A helical minibinder against a response regulator receiver domain

The target, from a Bacteroidia protein containing a response regulator receiver domain: MNKTFESEVLLIEDNPNDAELTIRAVKKQGMGIKIHHVKDGEEAMNFLFDENRKVHRQQIAKIKVIFLDLKLPKIMGLEILRELKDNPHTSHIPVIILSSSREDSDINTAYHYGVNGYIVKPVIYEDYTDAIQNAARFWLFINETIRI

The starting binder, 77 residues long: MSFVEEMRRRVELAIELERRAMQSPLDYIERKERVLARSGDDSPRRQRLAERLAENKAFAEAVIARLERKLRAARAA

The site included the target's helical face from D127 to I146, the strand from G117 to V120, and neighbours such as R102, I107, Y111 and V123. It mixed hydrophobic and charged side chains and faced binder helices 1 and 2. All structures and effects on binding here were computed, and are presumably fair estimates rather than measurements.

Step 1. Changing L to Y at position 17 and F to T at 59 scored far below the starting design. Binder L17 had rested against target I107 and Y118, and F59 against N134 and R137. The variant could not be placed reliably, leaving it unclear whether added bulk on one helix or a lost ring on the other mattered more.

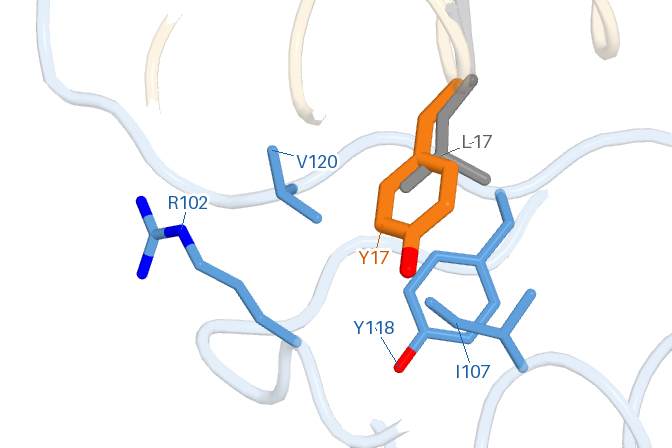
L to Y at 17, overlaid on the earlier pose near R102, I107, Y118 and V120, with the old side chain gray, the new orange and target residues blue. Dashes in these pictures mark polar contacts in a single prediction; the description keeps to bonds found in a majority of the models.

Step 2. R to I at position 10, with K to M at 32, came out behind in the prediction. I10 still touched target R102, without the like-charge pairing, and M32 settled against I146, which the lysine had only grazed. Binder A21 lost contact with G117, but the contacts offered no clear explanation.

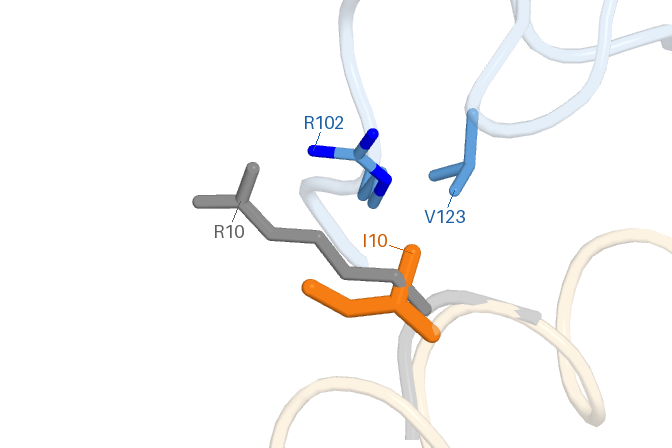
R to I at 10, beside target R102 and V123.

Step 3. With E to F at position 18 and R to F at 20, the design scored far lower. The old residues had touched target A131 and Y111, respectively. Two charged side chains became purely hydrophobic rings, and no dependable arrangement emerged to show which was poorly tolerated.

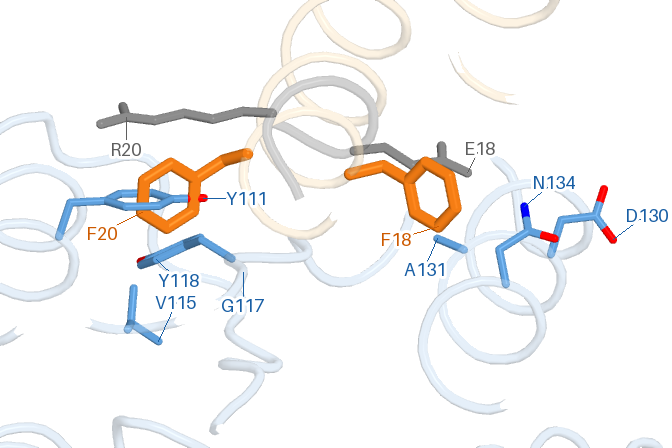
E to F at 18 and R to F at 20, overlaid on the earlier pose near target Y111, A131 and N134.

Step 4. L to I at position 17, R to Y at 20 and L to F at 49 together fell far behind in the prediction. The originals had met target I107 and Y118, Y111, and I146, respectively. Each replacement altered branching or bulk, but the variant's placement was too uncertain to single one out.

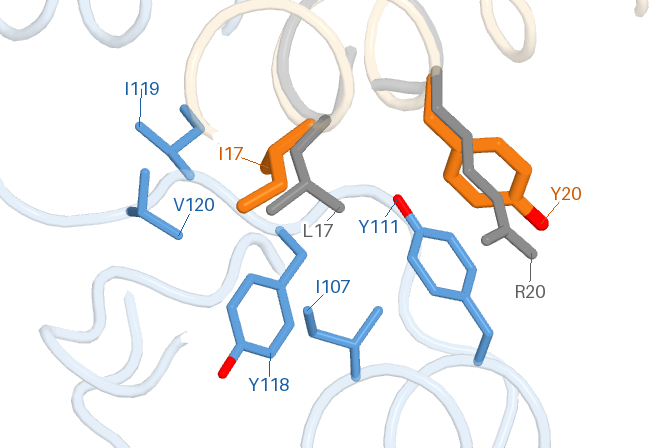
L to I at 17 and R to Y at 20, overlaid on the earlier pose near target I107, Y111 and Y118.

Step 5. F to W at position 59 scored above the starting design. Tryptophan kept the contacts with target N134 and R137 and also reached F138 and I142. The larger ring probably covered this hydrophobic patch better, outweighing the loss of binder M22's contact with N134 and I29's with I142. This became the working design.

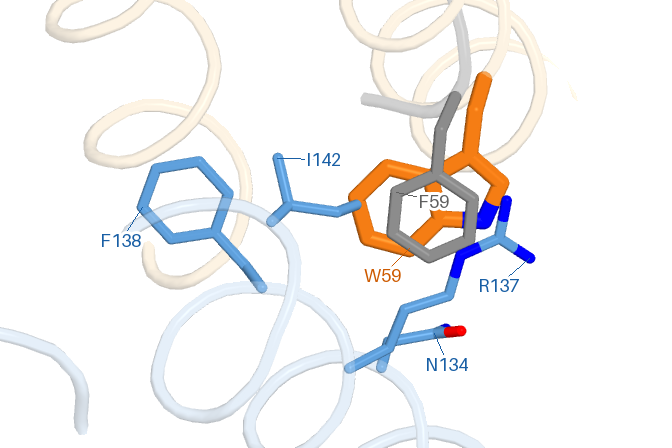
F to W at 59, among target N134, R137, F138 and I142.

Step 6. R to Y at position 20 and S to K at 24 scored below the working design. Y20 lay against target Y111 as arginine had, while K24 found no lasting partner where serine had brushed N116 and W139. Binder I29 traded F138 for I142. The changes apparently added little surface to compensate.

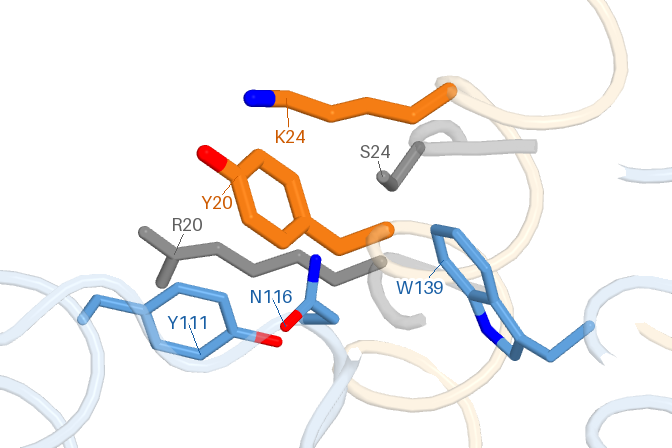
R to Y at 20 and S to K at 24, near target Y111, N116 and W139.

Step 7. The prediction was about level after L to K at position 13 and R to E at 45. K13 gave up leucine's contacts with target R102 and I107 for a salt bridge to D104, perhaps an even exchange. E45 lost arginine's faint contact with I148, and binder Y28 moved from I146 to W139. Neither change was kept.

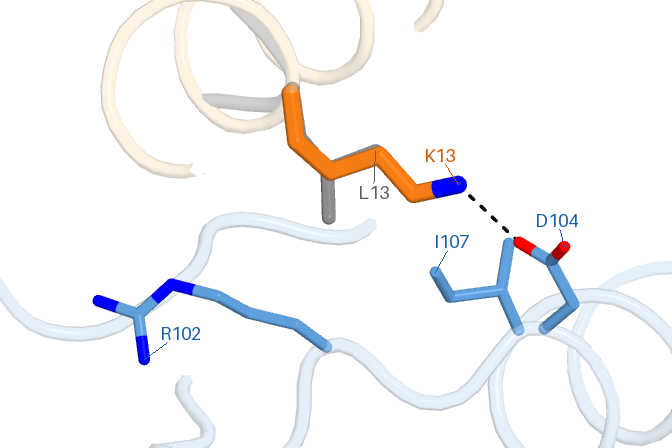
L to K at 13, with target R102, D104 and I107.

Step 8. V to H at position 63, on its own, came out behind in the prediction. Histidine preserved valine's contact with target N134 and added a hydrogen bond to it. That bond may not have repaid the cost of drawing a polar ring out of water.

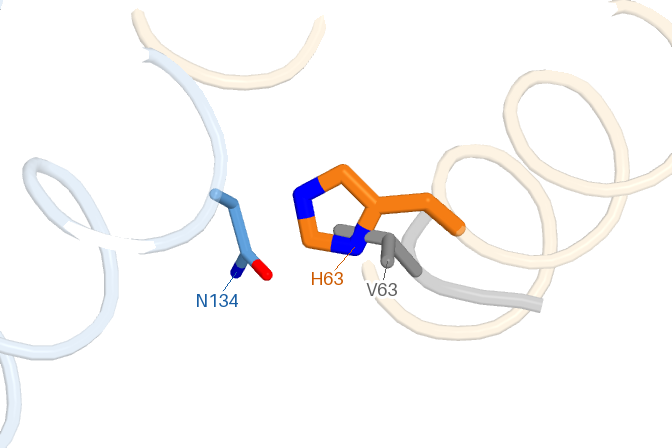
V to H at 63, beside target N134.

Step 9. L to F at position 13, E to Y at 18 and Y to L at 28 came out ahead in the prediction, and all were kept. F13 retained target R102 and I107. Y18 still touched A131 and hydrogen-bonded to N134 and D130, an acid that would suit tyrosine better than glutamate. L28 lay against F138 and W139, surrendering I146 and a hydrogen bond to N143. Elsewhere, binder L17 gained V120 and K32 gained I146, while L49 and V63 lost contacts. The credit could not be divided.

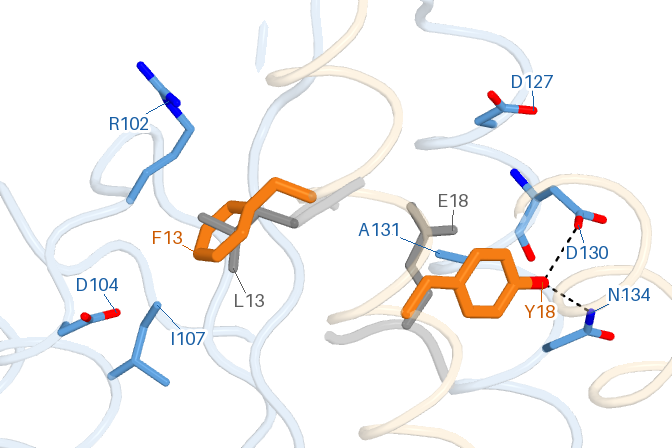
E to Y at 18 and L to F at 13, near target R102, I107, D130, A131 and N134.

Step 10. V to I at position 11, with I to L at 15, scored above the working design and replaced it. I11 touched target V123 as well as I124, and L15 rested against D127, which isoleucine had only skimmed. Binder Y18 left D130 to lie against I119 and V120, hydrogen-bonding to the V120 backbone. These modest changes of shape may have let helix 1 sit more snugly.

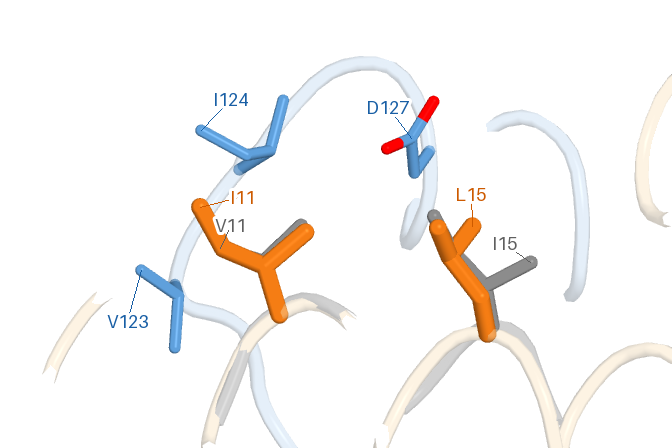
V to I at 11 and I to L at 15, with target V123, I124 and D127.

Step 11. A variant with P to V at position 25, W to L at 59 and V to L at 63 scored far below the working design. P25 had touched target F138 and W139, V63 had touched N134, and W59 had spanned N134 to I142. No trustworthy complex emerged. Losing the large ring was a plausible cause, though it was not isolated.

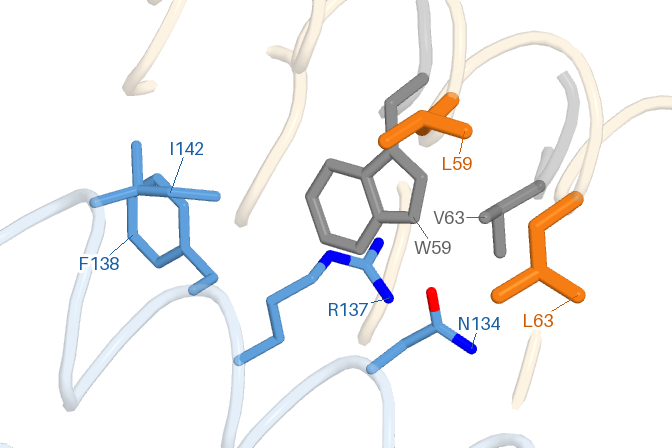
W to L at 59 and V to L at 63, with target N134, R137, F138 and I142.

Step 12. P to A at position 25, L to I at 53 and K to E at 70 left the design behind in the prediction. A25 kept target F138 but lost W139, and I53 largely withdrew from I146. E70 replaced a salt bridge to D127 with neighbouring negative charges, while binder Y18 turned back toward D130. Any of these could have contributed.

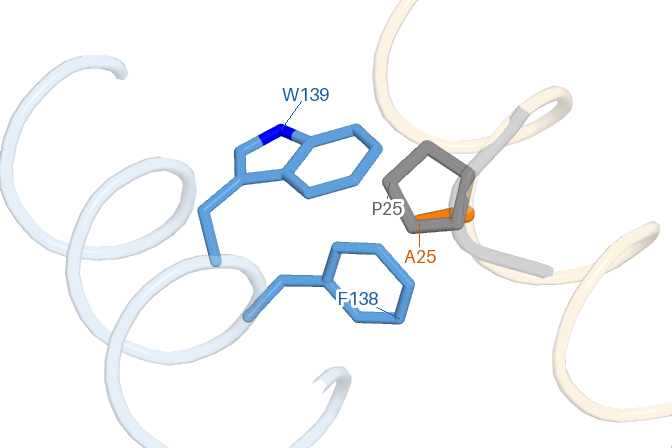
P to A at 25, beside target F138 and W139.

Step 13. L to R at position 17 and R to H at 20 scored about even with the working design and were not adopted. R17 lost target Y118 but kept I107 and V120, its long hydrocarbon stem presumably standing in for leucine. Both new residues hydrogen-bonded to Y111, with no net predicted benefit.

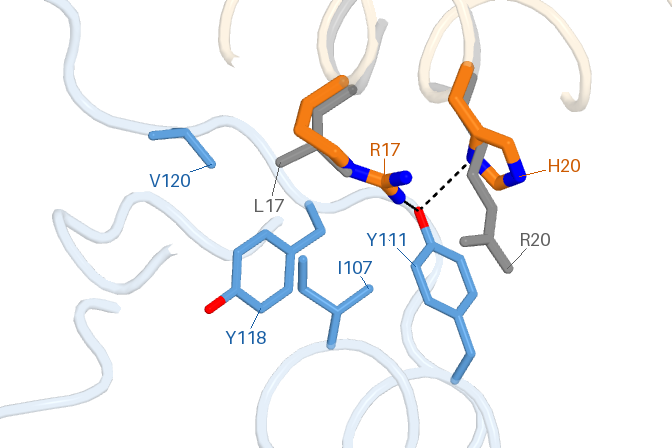
L to R at 17 and R to H at 20, with target I107, Y111, Y118 and V120.

Step 14. R to E at position 20, K to I at 32 and W to R at 59 came out far behind in the prediction. R20 had touched target Y111, and K32 had touched I146 and hydrogen-bonded to the I148 backbone, which isoleucine's side chain could not do. Arginine at 59 may also have been repelled by R137. With the complex unresolved, these remained conjectures.

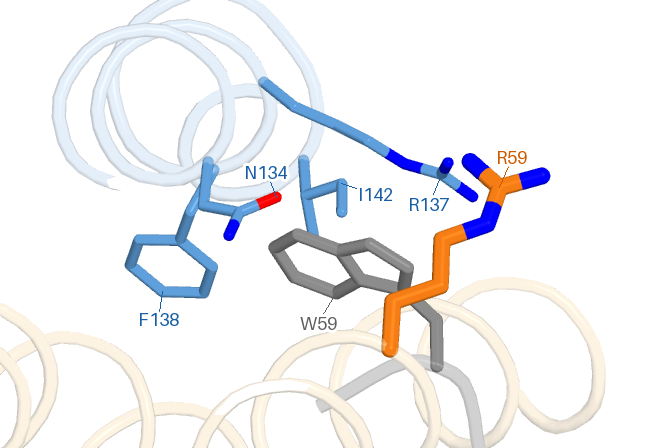
W to R at 59, overlaid on the earlier pose near target N134, R137, F138 and I142.

Step 15. I to W at position 11, A to W at 21 and V to K at 63 scored far lower. W11 lost target V123 but hydrogen-bonded to D127, and K63 formed a salt bridge with D130. W21 pressed against G117, I119, A131 and A135, in a region alanine had only lightly touched. Binder L17 lost V120, and Y18 lost I119 and its bond to the V120 backbone, suggesting that the added bulk crowded them.

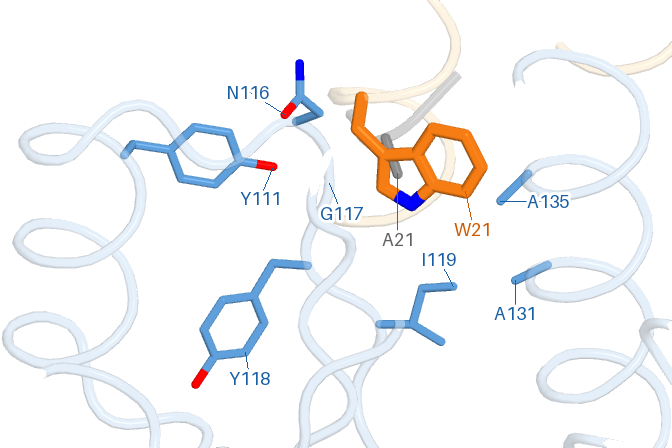
A to W at 21, among target G117, I119, A131 and A135.

Step 16. F to L at position 13, Y to F at 18 and K to E at 32 fell far behind in the prediction. The binder shifted, and none of the new residues held a consistent contact with the target. Gone were the side chain hydrogen bonds from Y18 to the V120 backbone and from K32 to the I148 backbone. Since leucine had served at 13 earlier, these losses seemed likelier causes, though neither was tested alone.

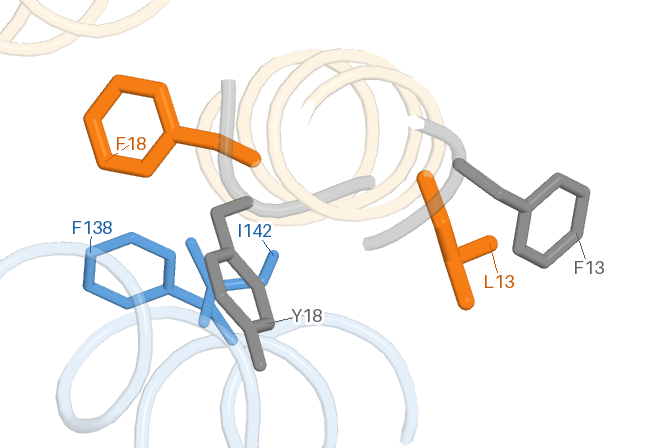
Y to F at 18 and F to L at 13, with the old binder overlaid on the new pose and target F138 and I142 drawn.

The best design came from step 10. It carried I11, F13, L15, Y18, L28 and W59, had a confidently predicted interface, and scored far above the start.

Its sequence: MSFVEEMRRRIEFALELYRRAMQSPLDLIERKERVLARSGDDSPRRQRLAERLAENKAWAEAVIARLERKLRAARAA

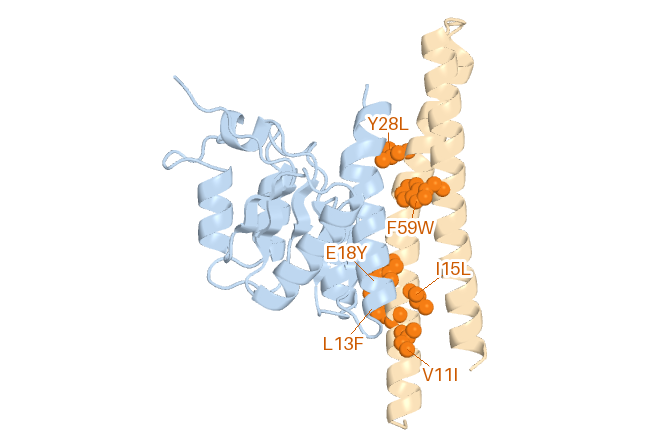
The final complex, with the target pale blue, the binder pale orange and side chains that differ from the start as orange spheres.

The predictions favored a large aromatic at binder position 59, over target N134, R137, F138 and I142; tryptophan there was the only gain traced to a single change. They also favored, within groups of changes, hydrophobic side chains at 11, 13 and 15 against V123, I124, I107 and D127, and tyrosine at 18, offering a ring to I119 and Y128 and a hydroxyl to the V120 backbone. Binder P25, L28 and I29 covered F138, and L53 met I146. Lysines at 32 and 70 complemented the I148 backbone and D127. Leucine or arginine served at 17, with arginine or histidine, respectively, at 20.

The predictions disfavored histidine in place of valine at 63. On weaker evidence from combined changes, they argued against smaller or charged residues at 59, tryptophan at 11 or 21, phenylalanine at 18, and acids at 32 or 70. An extra hydrogen bond or salt bridge did not by itself signal better predicted binding.